Nanobody design against a lactoylglutathione lyase family enzyme

A lone tryptophan, set in a loop, stands out in the binding site on this target, a catechol 2,3-dioxygenase-like enzyme of the lactoylglutathione lyase family. The binder is a nanobody, numbered sequentially along its chain rather than by an antibody scheme. All structures and effects on binding described here come from computation, not laboratory measurement.

Target sequence: MIRRIFPYADGDDLPASRDFCVGVFGLEVAMEDPVLGLTSPTDPSDQVLVPPRGMESPPPRFGIDVGKPAAVDAAHSEVAGCGLRVVYPLTDESWGVRRFFVEDPNGTVVNVLAHLP

Starting nanobody: QVQLQESGGGLVQAGGSLRLSCAASRSLSGYNIMNWYRQPPGMQRELVATIFSSGRTYYADSVKGRFTISRDRARNTVYLQMNSLKPEDTGVYYCNALVYFGPSAIYDDYWGQGTQVTVSS

Computed backbone of the complex, before any changes:
Amino acid sequence: MIRRIFPYADGDDLPASRDFCVGVFGLEVAMEDPVLGLTSPTDPSDQVLVPPRGMESPPPRFGIDVGKPAAVDAAHSEVAGCGLRVVYPLTDESWGVRRFFVEDPNGTVVNVLAHLP
Amino acid sequence: QVQLQESGGGLVQAGGSLRLSCAASRSLSGYNIMNWYRQPPGMQRELVATIFSSGRTYYADSVKGRFTISRDRARNTVYLQMNSLKPEDTGVYYCNALVYFGPSAIYDDYWGQGTQVTVSS
């Protein structure tokens, strides 16, 4: 089950991004260091991520939380079976996420992930 | 993993008060957002109140001025004080946590089982 989809808006000047989003649109800061995370004050589950440019390599355009680690594994197998390019290997990150990055058929990098129990 | 347990629901007369509690099974130190949702009979779940990691709060228009969300970080507990209750406040109230792990600002979310609030006229 897909839990959420969220965009990346990588930035060179995270304080400027924060001030723009908060000042113009009234977004809330959910997290600020090392990645700026912004949410809607009326629907806090909506988020946009602003990592420092270069922190993710290759940089994804958006992420898909597939709900559970087994679903990440299944997606990884399906992607390989379709001949799509895995550009960041299936990894259990020390901070508790299983993920891989894939290029979709248009060359867009997608972060496919789930939280580890 | 985080488990959330709500308590404090019950039957109350219109105009009365209730205080809901939501205890987390472990410390939620770091960035997190705590929410109360409610599901009225036959309706969709709706956001009632939010407390952000900063301590800033949000309230749905229907409860503004009557409900207060607060947090006790030492007890890993979030409260919803509900005053001047109306029959339309009847529903199942759910605690929800958005917890931000690691450097990526990608949250995981946790839900309690819900506690029934019934406001009789």

Initially, the nanobody's CDR1 meets the target's Met31 and Pro44, CDR2 meets Glu28 and Pro41, and CDR3 stretches from Trp95 to Arg3 and Arg4. Every mutation is made in the nanobody, and each trial is compared with the parent sequence, the best design up to that point.

1. What happens with serine in place of Ala105 and lysine in place of Tyr107, both in CDR3? Result: Predicted affinity is far lower. In the parent, Ala105 rests against the target's Met31 and Val35, while Tyr107 lies along Arg4, Ser45 and Gln47. The mutant cannot be placed reliably. Lysine may be repelled by the target's Arg4, but either mutation could be responsible.

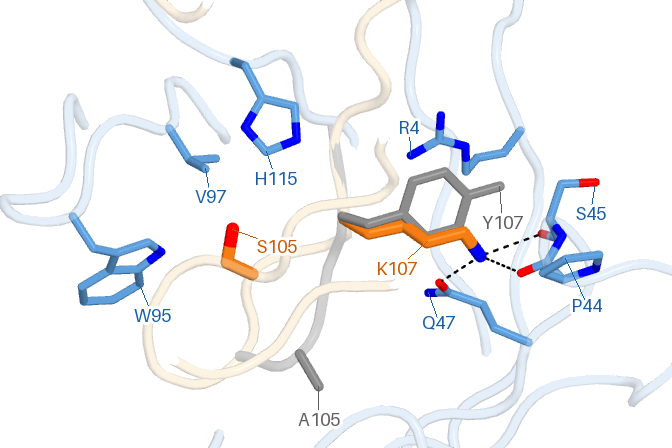
Lysine in place of Tyr107 and serine in place of Ala105 near the target's Arg4, Gln47 and Trp95, with old side chains gray, new ones orange and target residues blue. Only one of the repeated predictions is pictured each time, with dashes for its possible hydrogen bonds; the description keeps to bonds found in a majority of the models.

2. How does proline in place of Ile106 in CDR3 fare? Result: The modelled interface improves. Proline keeps isoleucine's contacts with the target's Phe6 and Leu113, gives up Leu49, and adds a backbone hydrogen bond to His115. Its ring may hold the loop in a shape suited to these strands. Pro106 joins the parent sequence.

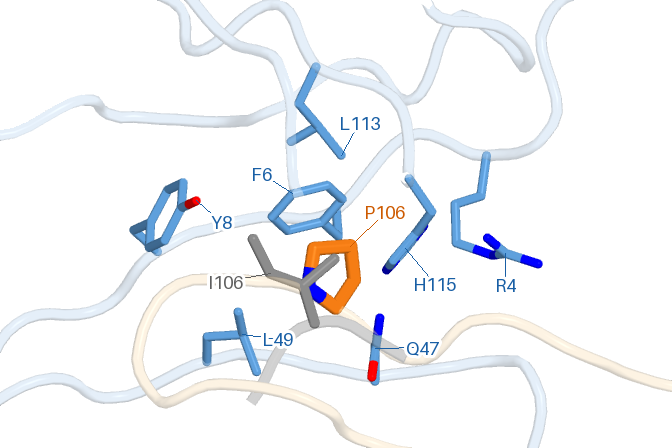
Proline in place of Ile106, with the target's Phe6, Leu113 and His115.

3. What is the effect of leucine in place of Tyr31 in CDR1? Result: The mutation is computed to be strongly unfavorable. Tyrosine lies against the target's Met31 and Glu32, whereas leucine finds no lasting partner. The shorter, branched side chain probably cannot cover the same surface.

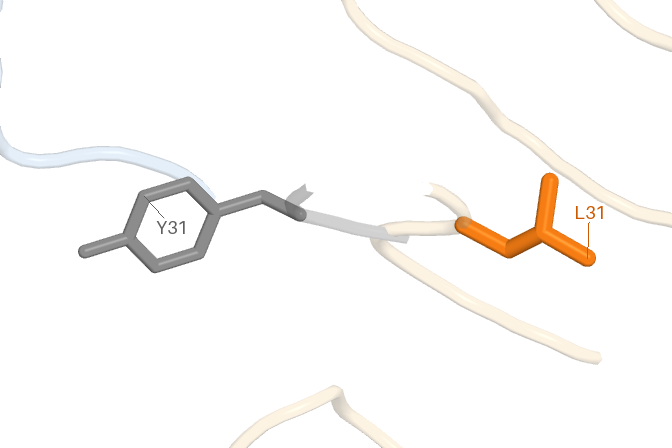
Leucine in place of Tyr31, with the parent laid onto the new pose.

4. What follows from aspartate in place of Leu98 in CDR3? Result: The modelled interface deteriorates sharply. Leucine makes a nonpolar contact with the target's Pro44, and with aspartate no dependable binding arrangement emerges. Burying a charge against a proline ring is likely to be costly.

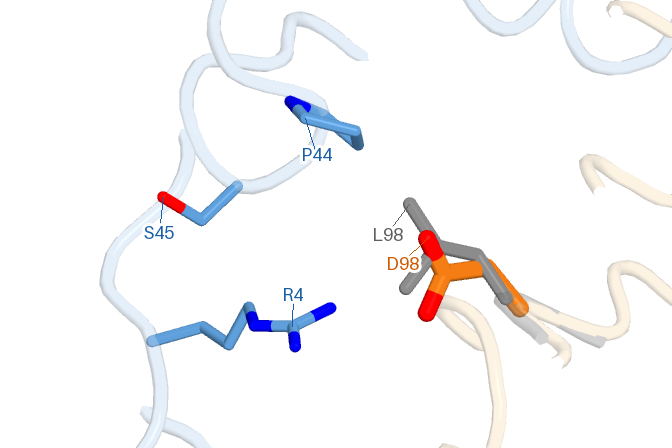
Aspartate in place of Leu98, beside the target's Pro44 and Ser45.

5. How does CDR1 respond to leucine in place of Ile33 and aspartate in place of Asn35? Result: Predicted affinity is much lower. In the parent, Ile33 sits against the target's Ala30 and Pro44, and Asn35 only grazes Pro44. The mutant's position is uncertain. Another charge near that proline may be the trouble, though the altered branching at position 33 could also matter.

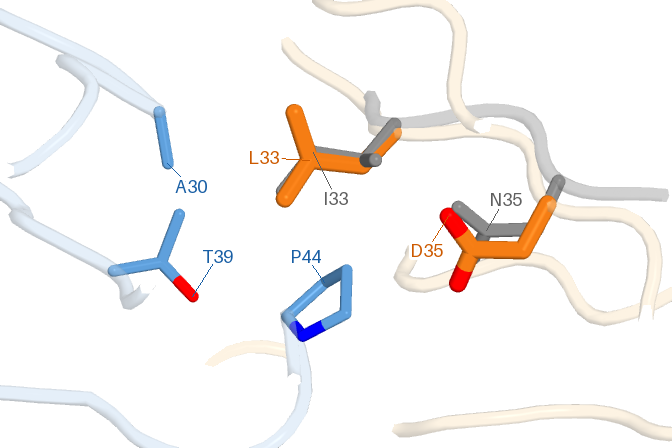
Leucine in place of Ile33 and aspartate in place of Asn35, with the target's Ala30 and Pro44.

6. What about arginine in place of Tyr58 in CDR2, with isoleucine in place of Ser104 in CDR3? Result: The pair is computed to be favorable. Arginine turns a hydrogen bond with the target's Glu28 into a salt bridge and still touches Pro41. Isoleucine gives up serine's hydrogen bond to the target's Glu56 but extends its contact from Trp95 to Val35 and Met55. Both charge pairing and nonpolar burial could contribute, and both mutations are carried forward.

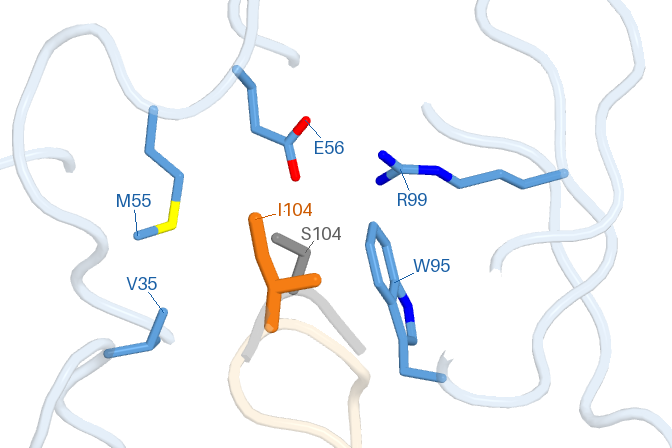
Isoleucine in place of Ser104, among the target's Val35, Met55 and Trp95.

7. What comes of tyrosine in place of Asn35 and phenylalanine in place of Pro106? Result: The modelled interface deteriorates badly. The parent has Asn35 at the edge of the target's Pro44, and Pro106 against Phe6 and Leu113. With two bulky rings introduced, no credible complex is found. Crowding at either position is possible.

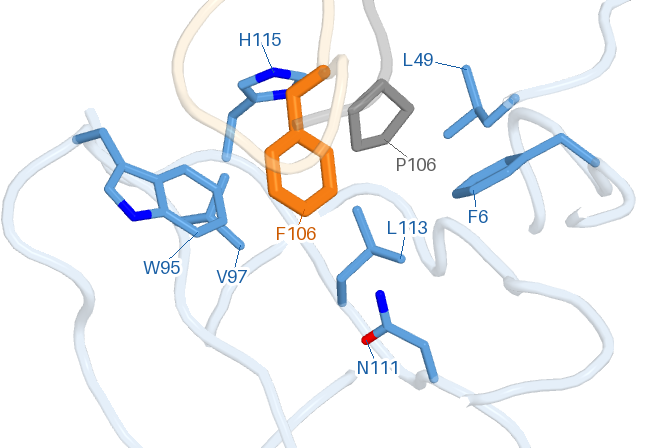
Phenylalanine in place of Pro106, near the target's Phe6, Leu113 and His115.

8. How do phenylalanine in place of Tyr100 and isoleucine in place of Pro106 affect CDR3? Result: Predicted affinity is far lower. Lacking a hydroxyl, Phe100 loses the hydrogen bond to the target's Gln47, and it leaves Met31 while keeping Ala30. Ile106 regains the target's Leu49 but drops the backbone bond to His115. This reverses trial 2, which plausibly explains part of the loss; phenylalanine's share is unknown.

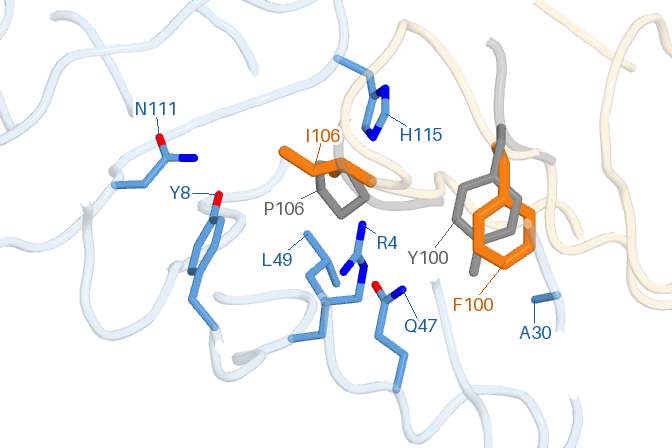
Isoleucine in place of Pro106 and phenylalanine in place of Tyr100, with the target's Ala30, Gln47 and His115.

9. What does glutamine in place of Asp108 do in CDR3? Result: Predicted affinity is lower. Aspartate forms a salt bridge with the target's Arg3, although it also sits near the like-charged Asp65. Glutamine removes both interactions and hydrogen-bonds to the target's His115, while the nanobody's Asp109 loses its backbone bond to Arg3. The salt bridge appears to be worth the nearby repulsion.

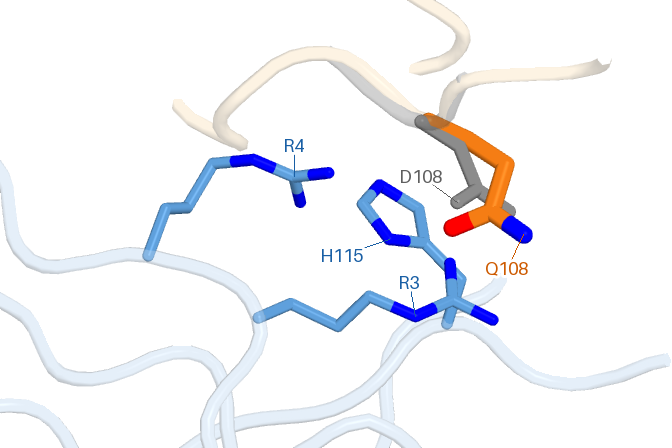
Glutamine in place of Asp108, with the target's Arg3, Arg4 and His115.

10. What happens with tyrosine in place of Ile33 in CDR1 and histidine in place of Arg56 in CDR2? Result: Together they are computed to be highly unfavorable. The parent's Ile33 fits against the target's Ala30 and Pro44, and its Arg56 pairs with Glu28. The mutant has no well-defined placement. Tyrosine may be too large, and histidine, shorter and mostly neutral, is a poor stand-in for arginine's charge.

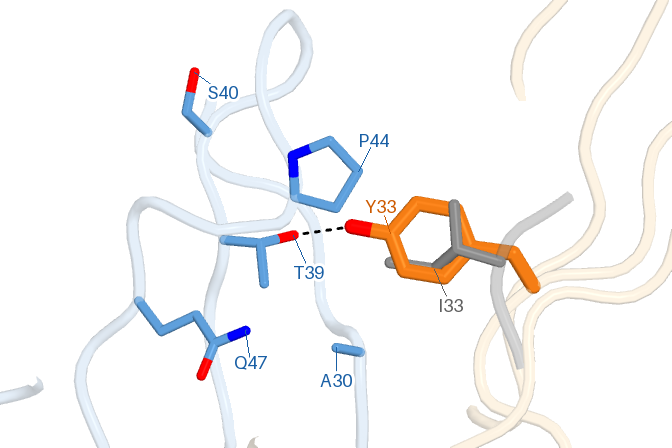
Tyrosine in place of Ile33, near the target's Ala30, Thr39 and Pro44.

11. How does the design fare with tyrosine in place of Asn35 and glycine in place of Arg58? Result: The modelled interface deteriorates greatly. Glycine has no side chain to reach the target's Glu28 or Pro41, and tyrosine adds bulk beside Pro44. The prediction leaves the complex unresolved. Tyr35 also appears in trial 7, making it a suspect, but it is never tested alone.

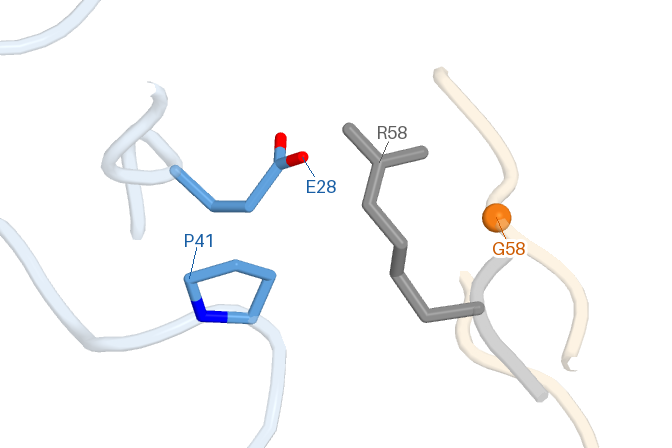
Glycine in place of Arg58, with the target's Glu28 and Pro41.

12. What is the effect of arginine in place of Phe52 in CDR2? Result: Predicted affinity is much lower. Phenylalanine lies against the target's Glu28, whereas the arginine variant gives no trustworthy geometry. That glutamate already pairs with the nanobody's Arg56 and Arg58, so a third positive charge may crowd them where a flat ring fits better.

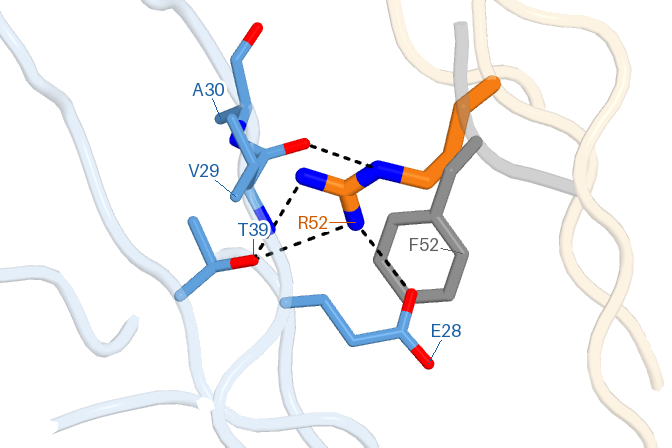
Arginine in place of Phe52, near the target's Glu28, Val29 and Thr39.

13. What follows from glycine in place of Pro103 in CDR3? Result: Predicted affinity is higher. Proline presses on the target's Pro34 and Trp95, which glycine merely brushes. The neighboring Ile104, however, leaves the target's Val35 and Trp95 and settles against Tyr8, gaining a backbone hydrogen bond there. A more flexible turn probably permits this shift. Gly103 enters the parent sequence.

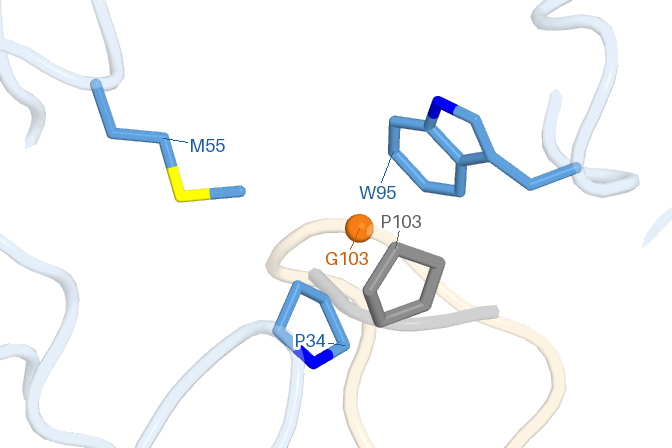
Glycine in place of Pro103, with the target's Pro34, Met55 and Trp95.

14. What about glycine in place of both Asp108 and Asp109 in CDR3? Result: The double mutation is computed to be very unfavorable. Both aspartates form salt bridges with the target's Arg3, and Asp109 also pairs with Arg4. Neither glycine holds a consistent contact. Losing the charges likely unmoors this end of the loop, and added flexibility may compound the loss.

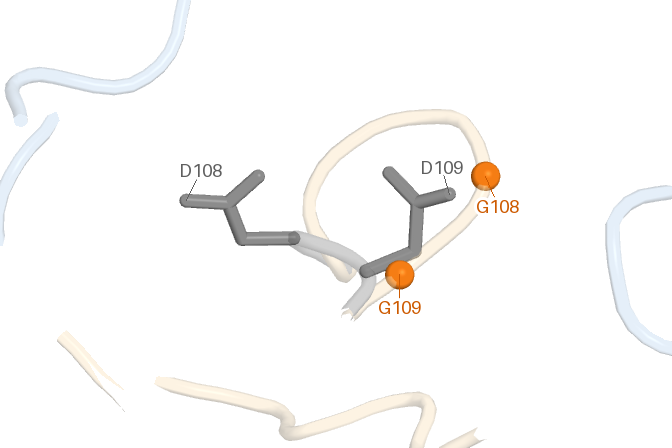
Glycines in place of Asp108 and Asp109, with the parent laid onto the new pose.

15. How does leucine in place of Tyr107 fare in CDR3? Result: Predicted affinity is essentially unchanged. Leucine keeps the backbone hydrogen bond to the target's Arg4 and the contact with Gln47. It loses tyrosine's packing against Arg4 and Ser45 and its bond to Ser45, but gains contact with Ala30 and a backbone bond to Gln47. The exchanges seem to balance, and the parent retains Tyr107.

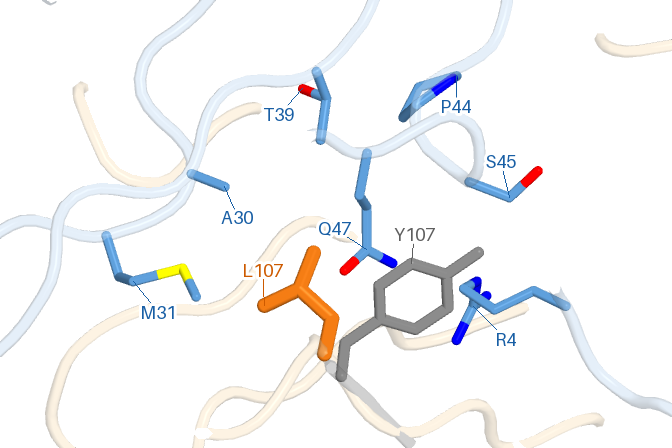
Leucine in place of Tyr107, with the target's Arg4, Ala30, Ser45 and Gln47.

16. What does proline in place of Ile104 do in CDR3? Result: The modelled interface deteriorates markedly. Isoleucine touches the target's Tyr8, Pro51, Met55, Glu56 and Pro60. Proline preserves the backbone bond to Tyr8 and picks up Trp95, but no longer packs against Tyr8, Pro51 or Pro60. It probably fills this hollow less well and constrains the turn.

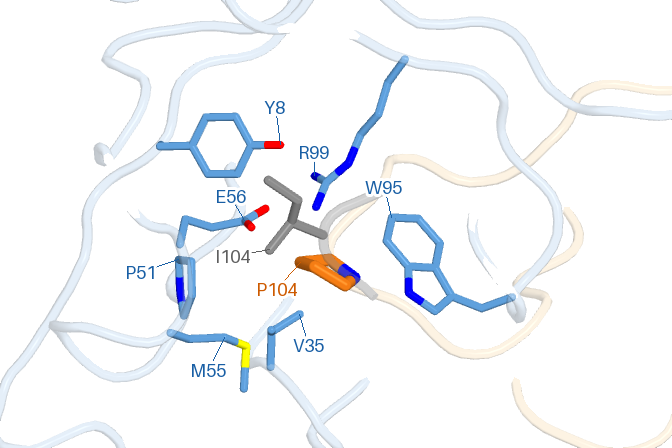
Proline in place of Ile104, among the target's Tyr8, Pro51, Met55 and Trp95.

17. What happens when phenylalanine in place of Tyr31 accompanies proline in place of Ile104? Result: Predicted affinity is far lower than the parent's. Phe31 keeps the target's Met31 but loses Glu32 and Asp33, while Pro104 makes the same contacts as in trial 16. Proline alone causes a large drop, so the cost of removing tyrosine's hydroxyl remains unclear.

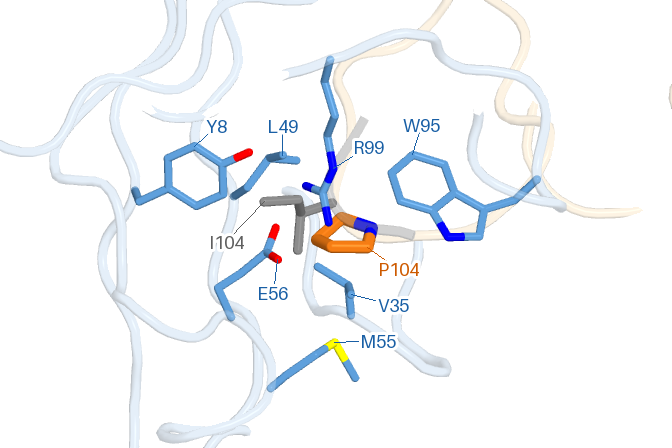
Proline in place of Ile104, with the target's Tyr8, Met55, Glu56 and Trp95.

18. What comes of tyrosine in place of Phe52 in CDR2 and glutamate in place of Asp109 in CDR3? Result: The modelled interface improves. Tyr52 keeps a ring against the target's Glu28, and Glu109 keeps the salt bridge to Arg4 while losing the one to Arg3. The nanobody's Tyr107 gains a hydrogen bond to Arg4, and its Tyr100 moves from the target's Ala30 and Gln47 to Pro34 and Val35. These contacts do not clearly explain the gain or single out either mutation. Both are carried forward.

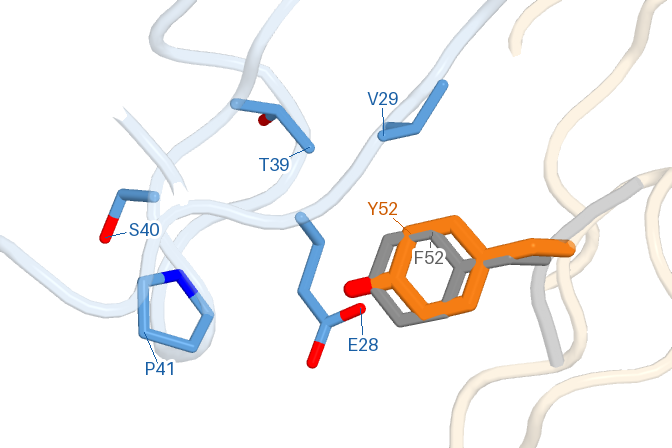
Tyrosine in place of Phe52, near the target's Glu28, Thr39 and Pro41.

19. What is the effect of valine in place of Tyr100 in CDR3? Result: The mutation is computed to be strongly unfavorable. Tyrosine spans the target's Met31, Pro34 and Val35, and with valine the nanobody cannot be positioned with any assurance. Valine is probably too short to cover this nonpolar patch.

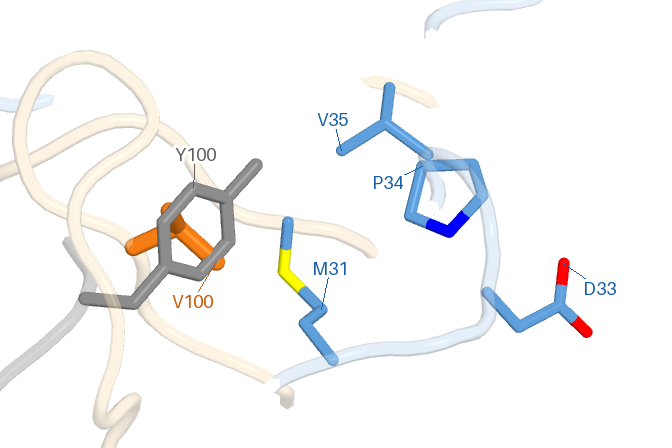
Valine in place of Tyr100, with the target's Met31, Pro34 and Val35.

The best design overall comes from trial 18 and carries the mutations Tyr52, Arg58, Gly103, Ile104, Pro106 and Glu109. Its predicted affinity is far higher than that of the starting nanobody, and its interface is modelled with confidence.

Final nanobody: QVQLQESGGGLVQAGGSLRLSCAASRSLSGYNIMNWYRQPPGMQRELVATIYSSGRTRYADSVKGRFTISRDRARNTVYLQMNSLKPEDTGVYYCNALVYFGGIAPYDEYWGQGTQVTVSS

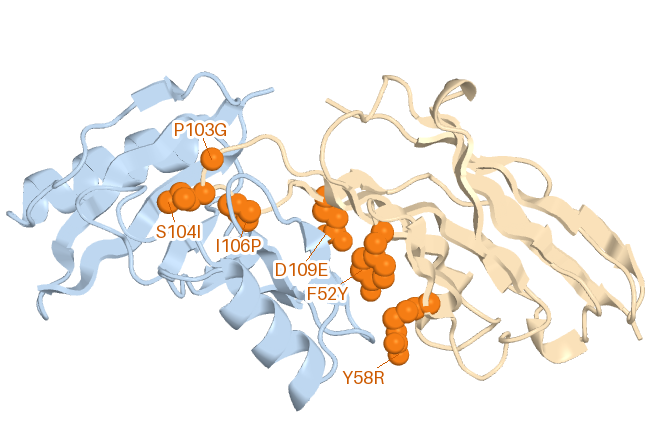
The whole final complex, with the target pale blue, the nanobody pale orange and side chains that differ from the start as orange spheres.

What does this target want from a binder? The predictions favor complementary charges at two places: acidic residues at nanobody positions 108 and 109 for the target's Arg3 and Arg4, and arginines at 56 and 58, beside an aromatic ring at 52, for its Glu28. The arginines are only tested alongside other mutations, so their individual value is less certain.

In CDR3, the predictions favor a flexible glycine at 103, isoleucine at 104 against the target's Tyr8 and Met55, and proline at 106 against Phe6 and Leu113. Position 107 accepts tyrosine or leucine. Nanobody tyrosines at 31 and 100 cover the target's Met31, and the nonpolar Ile33 and Leu98 cover its Pro44.

The changes to avoid, by these predictions, are a negative charge at 98, arginine at 52, proline at 104, smaller aliphatic side chains at 31 or 100, and removal of the acidic charges in CDR3. Substitutions at 33 and 35 also call for caution, although the evidence there comes only from paired mutations.